# Substitutions in an antibody Fv directed at CopZ

A helix lysine, held between two antibody aspartates, marks the binding site on CopZ, a copper chaperone from Clostridia. All structures and outcomes here are computed by modelling the complex, and none is measured in an assay.

Target: MVKVIFSVSGMSCEHCKNAVEKALNKLEGVQTVQVDLQLGEVAISYDENIVTREKLINTITETGYSVI

Starting Fv: VH: QVQLQQPGAELVKPGASVKLSCKASGYTYLYNNMHWVKQRPGRGLEWIGRIFLADGDAAYNEKFKSKATLQVDKPSSTAYMQLSSLTSEDSAVYYCARRDKPERPVLAYWGQGTTLTVSS VL: QAVVTQESALTTSPGETVTLTCRSSTGAVGDRHSANWVQEKPDHLFTGLIGGTSNRLPGVPARFSGSLIGDKAALTITGGQTEDEAIYFCALVSYEGRVFGGGTKLTVL

Computed backbone of the complex, before any changes:
Amino acid sequence: MVKVIFSVSGMSCEHCKNAVEKALNKLEGVQTVQVDLQLGEVAISYDENIVTREKLINTITETGYSVI
Amino acid sequence: QVQLQQPGAELVKPGASVKLSCKASGYTYLYNNMHWVKQRPGRGLEWIGRIFLADGDAAYNEKFKSKATLQVDKPSSTAYMQLSSLTSEDSAVYYCARRDKPERPVLAYWGQGTTLTVSS
Amino acid sequence: QAVVTQESALTTSPGETVTLTCRSSTGAVGDRHSANWVQEKPDHLFTGLIGGTSNRLPGVPARFSGSLIGDKAALTITGGQTEDEAIYFCALVSYEGRVFGGGTKLTVL
């Protein structure tokens, strides 16, 4: 298991948080997701053997937000 | 603690459709998938697909894409799997299963299964 | 699609250590996969044991352990007991889904 924190721009409301949490929690290999709207951060615990860092980033961007 | 309740048996004729239910009781975390699994004697287990409980988004094993349709009814805490155009190859035990919401990737909770018999 | 292969049957005795294996037709198990292990007892009573290849679920006895051995996933029962007589399935989990093995019937004599 590995933990990562992404800086994510464009998340300004609870609906934004919920959309990101749903998209990531659907993925096999994602264990925990924590979104901090004030810091603009998404913290993820995941199984690096199942899902890649790139897949996590793409999942966030496909939801409509930018990863910095 | 989550318990998954399935009917014990279904008897159907070839060519028909059937809708199998899986009712969750106890604590239910909606940011989780419900998985469906097929078991035939001597054939092991086959993963059919999963449905995300919060919004009903489903994904399928390619083998079952034209056979199975997954649905969820949140007010009743019940997941459904519809199997269409039934043949004798569909006679099996079908399970619903899910992970514990704060826990490991393993399917921790299983229903006791529905035995589907497709017979003339 | 990958085929997951397990021993069809194994026999052990109480107090002995036994190892069940799980192999993929398409490559090493640890490469883009994690192994899950589940136990089936009569009648259709399934219990999850191990996820993420080596992470034991709370409440699962410490005699159960998961690992990688070479290119295979392994479930080891250290000091097996008569109640461990069951069918054990592995599932290989990737971001694309799950593939189950055929199951290993463990007999404890």

Numbering is sequential along each chain. Binder residues carry VH or VL, and unprefixed residues belong to CopZ. Initially, VH covers the helix around Lys26, while VL meets loop residues Glu28, Asp47, Asn49 and Ile50. Each mutant is built on and compared with the incumbent, the best design so far.

## VH Asp55 to Phe

In simulations of the complex, this mutant is predicted to bind less favorably than the incumbent. VH Asp55, in CDR-H2, forms a salt bridge with Lys26 that an uncharged ring cannot replace. This probably explains the loss, although the mutant has no reliable pose.

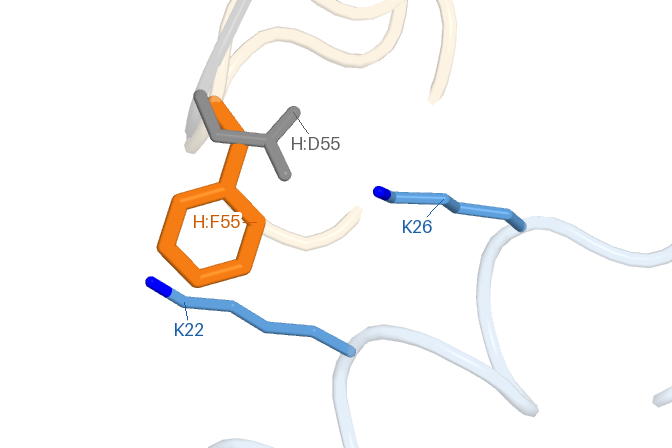
VH Asp55 (gray) to Phe (orange), overlaid on the incumbent's pose, with target Lys22 and Lys26 in blue. Only one of the repeated predictions is pictured each time, with dashes for its possible hydrogen bonds; only those that persist from model to model count as bonds in the text.

## VH Asp57 to Phe and VL Arg32 to Ser

With these substitutions, the predicted hold on CopZ loosens. VH Asp57 supplies the second salt bridge to Lys26, and VL Arg32 makes a backbone hydrogen bond with Asn49. The mutant cannot be placed confidently, and either change could be responsible.

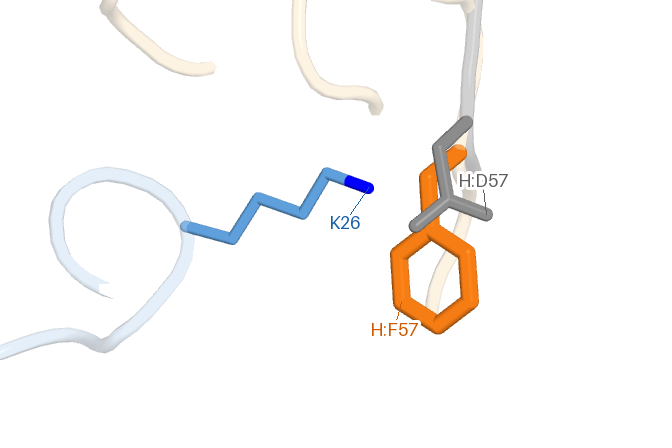
VH Asp57 to Phe, with target Lys26.

## VH Pro102 to Glu

For this substitution, computed binding is higher, and the mutant becomes the incumbent. The CDR-H3 proline has no consistent contact, while glutamate just grazes Gln31, and VL Arg32 loses its bond to Asn49. These contacts do not explain the gain, though removing proline may let the loop settle differently.

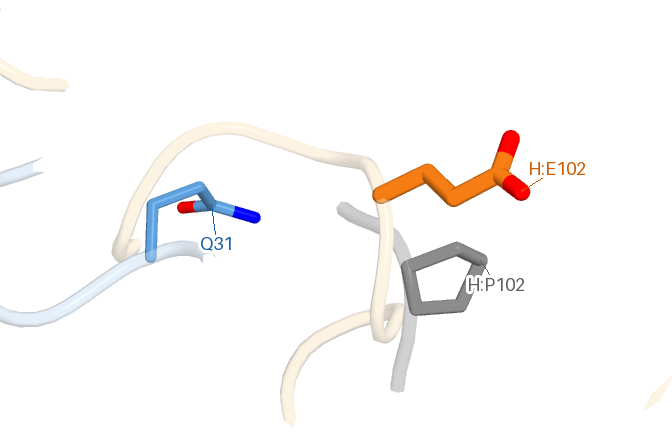
VH Pro102 to Glu, with target Gln31.

## VH Arg99 to Asp

With aspartate in place, modelled binding stays about level, and arginine is retained. A hydrogen bond to the Val30 backbone gives way to a negative charge close to Glu28. New hydrogen bonds may compensate, from the VH Asp100 backbone to Gln31 and from VH Lys101 to the backbones of Asn25 and Val30.

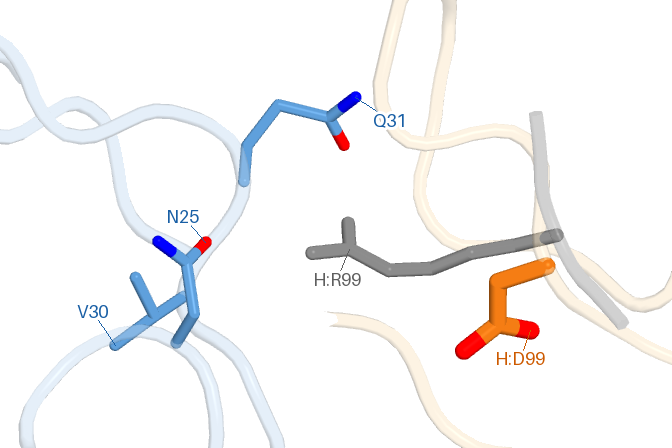
VH Arg99 to Asp, with target Asn25, Val30 and Gln31.

## VH Tyr31 to Asn

Following this substitution, the Fv is expected to bind about as tightly as the incumbent, which stands. The CDR-H1 tyrosine lies across Glu21, Lys22 and Asn25, whereas asparagine rests only on Asn25. The ring's wider coverage apparently adds little.

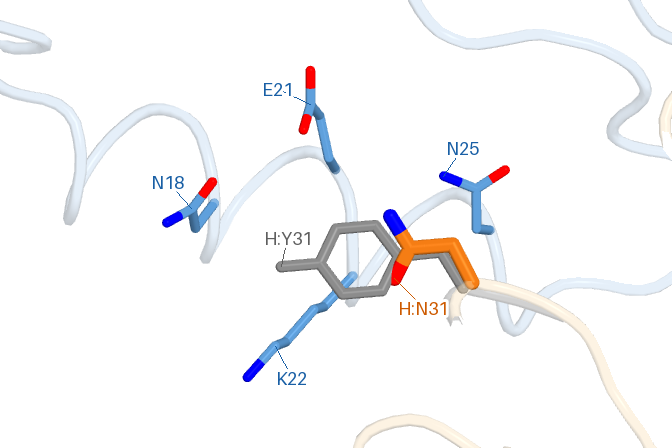
VH Tyr31 to Asn, with target Asn18, Glu21, Lys22 and Asn25.

## VL Gly52 to Phe

In simulations, this mutant is predicted to bind less favorably than the incumbent. The CDR-L2 glycine scarcely reaches Asp47. Phenylalanine packs against Met1 and Asp47, but VL Val93 loses its packing on Glu28, suggesting that the added bulk disturbs the fit elsewhere.

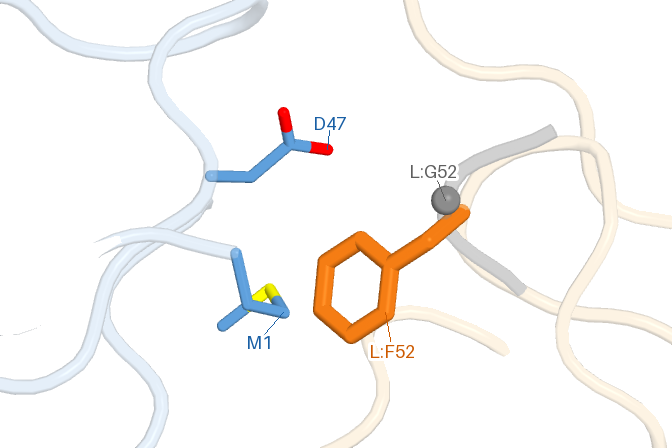
VL Gly52 to Phe, with target Met1 and Asp47.

## VH His35 to Ser and VL Tyr95 to Arg

With this pair, the predicted hold loosens sharply. Both original residues brush Glu28, and the tyrosine also brushes Ile50. Although arginine could in principle pair with Glu28, no dependable pose emerges, and the two effects cannot be separated.

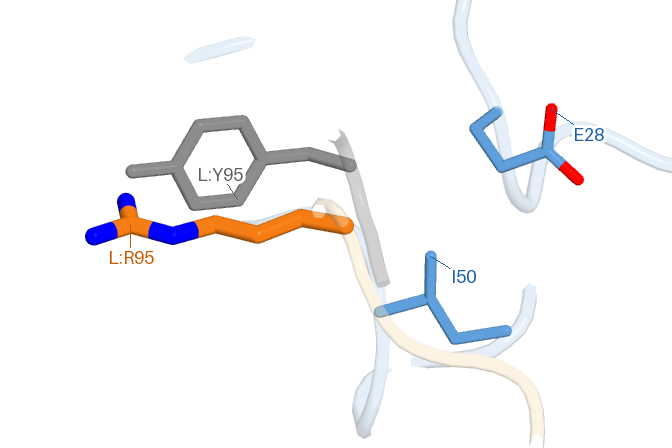
VL Tyr95 to Arg, with target Glu28 and Ile50.

## VL Tyr95 to Leu

For leucine at this CDR-L3 position, computed binding is higher, and the substitution is carried forward. Glancing contacts with Glu28 and Ile50 become packing against Ile50 and Val51. A branched aliphatic side chain probably fits this hydrophobic patch better than the larger, more polar tyrosine.

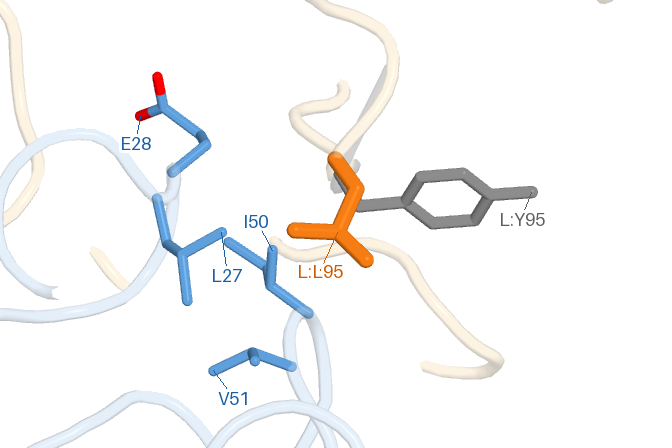
VL Tyr95 to Leu, with target Leu27, Glu28, Ile50 and Val51.

## VH Pro105 to Gln with VL Asp31 to Gly, Arg32 to Lys and Ser34 to Arg

With all four in place, modelled binding falls steeply. VH Gln105 exchanges packing on Met1 for packing on Ile50 and a hydrogen bond to Asp47. VL Arg34 replaces serine's hydrogen bond to Asp47 with a salt bridge, while VL Gly31 and VL Lys32 only skim Asn49.

VL Gly30 gains a backbone bond to Asn49, but VL His33 loses its own, and VH Arg99 loses its bonds to the Val30 and Gln31 backbones. The new contacts may come at the expense of this backbone network.

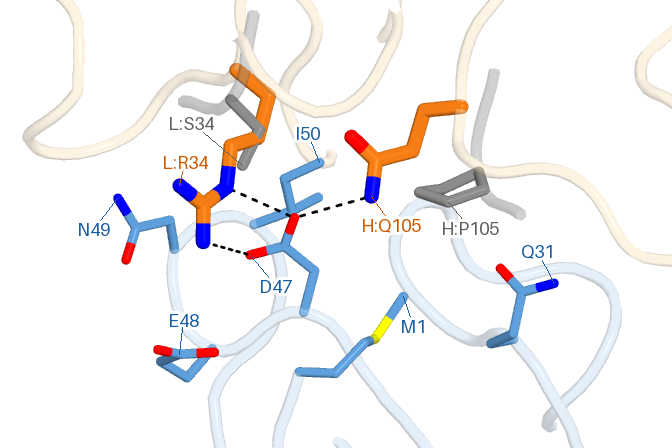
VL Ser34 to Arg and VH Pro105 to Gln, with target residues including Met1, Asp47, Asn49 and Ile50.

## VH Tyr31 to Glu and VL Ser34 to Tyr

Following these substitutions, the Fv is expected to bind far less tightly, and its placement is uncertain. In the incumbent, VH Tyr31 contacts Glu21, and VL Ser34 bonds to Asp47 while lying against Ile50. Charge repulsion at the first position and crowding at the second are both plausible.

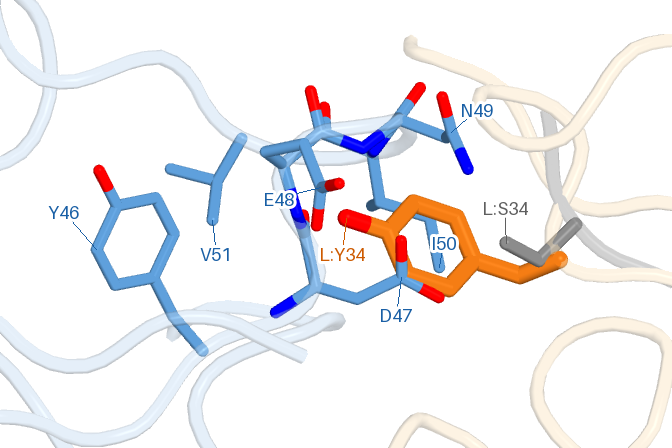
VL Ser34 to Tyr, overlaid on the incumbent's pose, with target Tyr46 through Val51.

## VH Phe52 to Ile

In simulations, this mutant is predicted to bind far less favorably than the incumbent and has no reliable pose. VH Phe52 spans Lys22, Asn25 and Lys26 on the helix. Isoleucine is also hydrophobic, so the broad, flat shape of the ring probably matters.

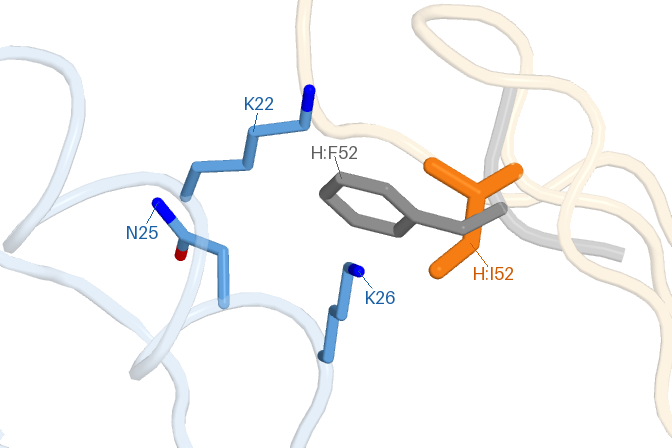
VH Phe52 to Ile, with target Lys22, Asn25 and Lys26.

## VL Arg32 to His

With histidine here, the predicted hold is essentially unchanged, and the incumbent stays. Arginine only grazes Asn49 and Ile50, whereas histidine restores the backbone bond to Asn49. VH Arg99 meanwhile loses its bond to the Gln31 backbone, possibly cancelling the benefit.

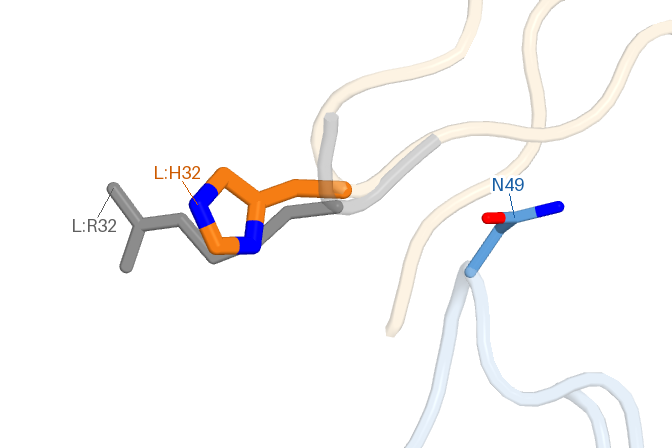
VL Arg32 to His, with target Asn49.

## VH Arg104 to Gln and Pro105 to Leu

For this CDR-H3 pair, computed binding is higher, and both substitutions are kept. VH Gln104 adds a faint contact with Met1 to arginine's faint contact with Gln31. VH Leu105 extends proline's packing on Met1 to Gly29 and Gln31. That broader packing is a plausible cause, but neither change is tested alone.

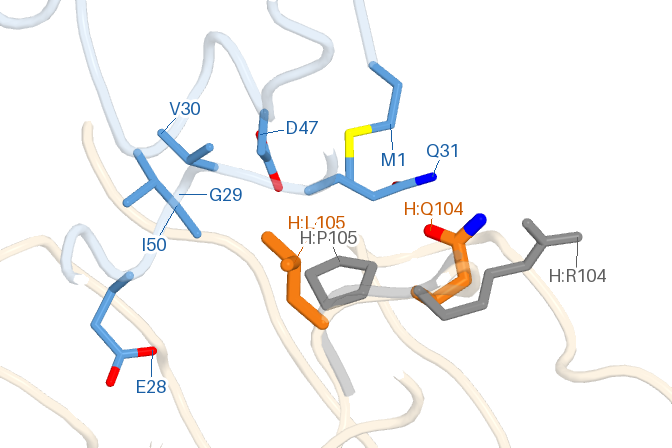
VH Pro105 to Leu and Arg104 to Gln, with target residues including Met1, Gly29 and Gln31.

## VH Tyr31 to Asn, revisited

With asparagine in place on the updated incumbent, modelled binding again stays about level, and the mutant is set aside. Packing on Glu21 and Lys22 disappears as before, perhaps offset by a new hydrogen bond from VH Asn33 to the Lys26 backbone.

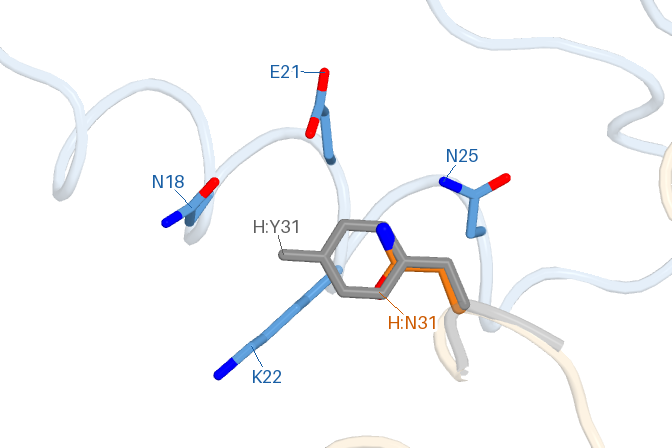
VH Tyr31 to Asn, with target Asn18, Glu21, Lys22 and Asn25.

## VH Glu103 to Thr and VL Arg32 to Ser

Following these substitutions, the Fv is expected to bind less tightly. VL Arg32 has by now regained its backbone bond to Asn49, which serine merely brushes, and threonine gives up glutamate's slight contact with Gln31. VH gains hydrogen bonds to Asn25, Lys26 and Glu28. However, VH Arg99 loses its bond and packing with Gln31, and VH Leu105 its packing on Met1, which may outweigh those gains.

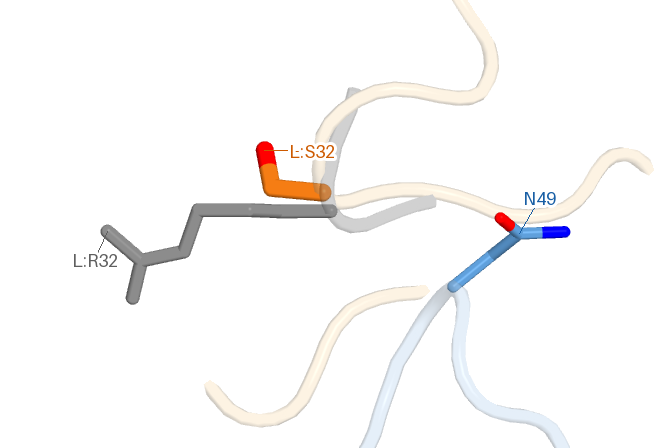
VL Arg32 to Ser, with target Asn49.

## VH Tyr31 to Arg and Phe52 to Asn with VL Arg32 to Trp and Ser34 to Ala

In simulations, this mutant is predicted to bind far less favorably than the incumbent. It removes two rings from the helix contact and replaces residues that bond to Asn49 and Asp47. No trustworthy pose is available, but the earlier isoleucine result suggests that losing VH Phe52 contributes.

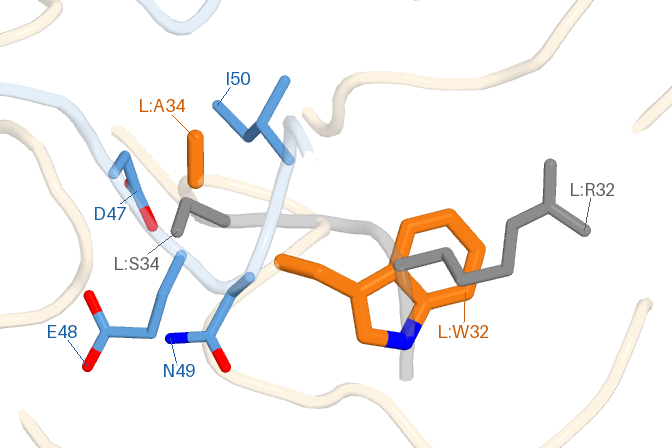
VL Arg32 to Trp and Ser34 to Ala, overlaid on the incumbent's pose, with target Asp47 through Ile50.

## VH Tyr29 to Asn, Phe52 to Val and Lys101 to Thr with VL Ser34 to Thr

With this set, the predicted hold loosens greatly, leaving the pose unresolved. In the incumbent, VH Tyr29 only skims Asn25, and VH Lys101 skims Gln31 and Thr32. The more closely engaged VH Phe52 and VL Ser34 are likelier sources of the loss, even though threonine keeps serine's hydroxyl.

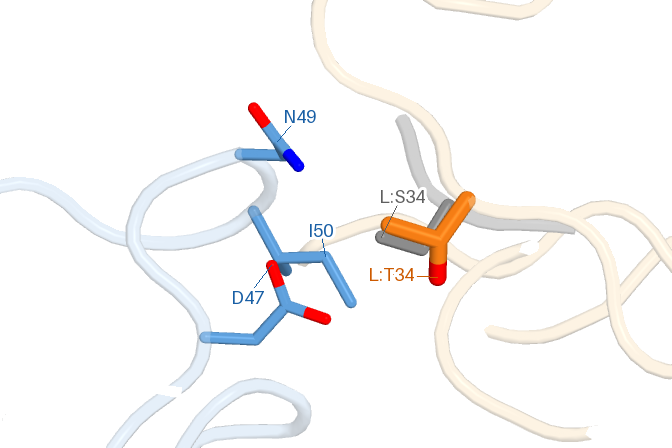
VL Ser34 to Thr, with target Asp47, Asn49 and Ile50.

## VH Tyr31 to Asn and Gln104 to Gly with VL Arg32 to Gly and His33 to Arg

For this combination, computed binding is higher, and all four substitutions are kept. VH Gly104 replaces faint contacts with a backbone hydrogen bond to Gln31, and VH Asn31 again rests only on Asn25. VL Gly32 gives up its predecessor's backbone bond to Asn49, while VL Arg33 preserves the one histidine makes. The glycines may help the loops adjust, but no single change can be credited.

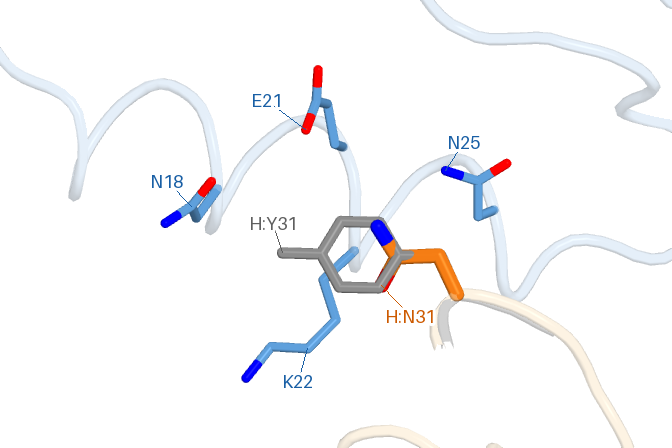
VH Tyr31 to Asn, with target Asn18, Glu21, Lys22 and Asn25.

## The final design

This last mutant is the best overall, with a confidently modelled interface and predicted binding far above that of the starting Fv. It carries VH Asn31, Glu102, Gly104 and Leu105, together with VL Gly32, Arg33 and Leu95.

Final Fv: VH: QVQLQQPGAELVKPGASVKLSCKASGYTYLNNNMHWVKQRPGRGLEWIGRIFLADGDAAYNEKFKSKATLQVDKPSSTAYMQLSSLTSEDSAVYYCARRDKEEGLVLAYWGQGTTLTVSS VL: QAVVTQESALTTSPGETVTLTCRSSTGAVGDGRSANWVQEKPDHLFTGLIGGTSNRLPGVPARFSGSLIGDKAALTITGGQTEDEAIYFCALVSLEGRVFGGGTKLTVL

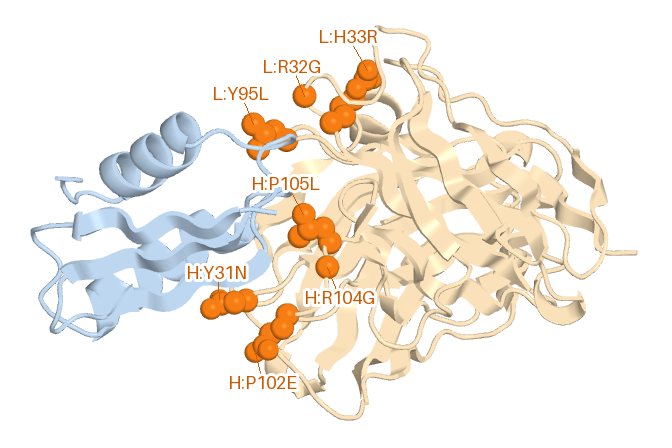
The final complex, with CopZ pale blue, the Fv pale orange and side chains that differ from the start as orange spheres.

## What CopZ wants from a binder

On the helix, the predictions favor the aromatic ring of VH Phe52 across Lys22, Asn25 and Lys26, with the carboxylates of VH Asp55 and VH Asp57 paired to Lys26. A ring is dispensable at VH position 31, where asparagine serves about as well.

Elsewhere they favor aliphatic packing, with VL Leu95 on Ile50 and Val51 and, less certainly, VH Leu105 on Met1, Gly29 and Gln31. The preferred design also bonds to Gln31 through the CDR-H3 backbone, to Asn49 through the CDR-L1 backbone and to Asp47 through the small VL Ser34, while VL Val93 and VL Arg98 hold Glu28 by packing and a salt bridge.

The predictions argue against swapping VH Phe52 for a smaller side chain, trading the Lys26 salt bridges for rings, or adding bulk at VL Gly52. Every mutant that replaces VL Ser34 also fares far worse, though always alongside other changes. Added contacts do not assure better predicted binding when existing ones are displaced.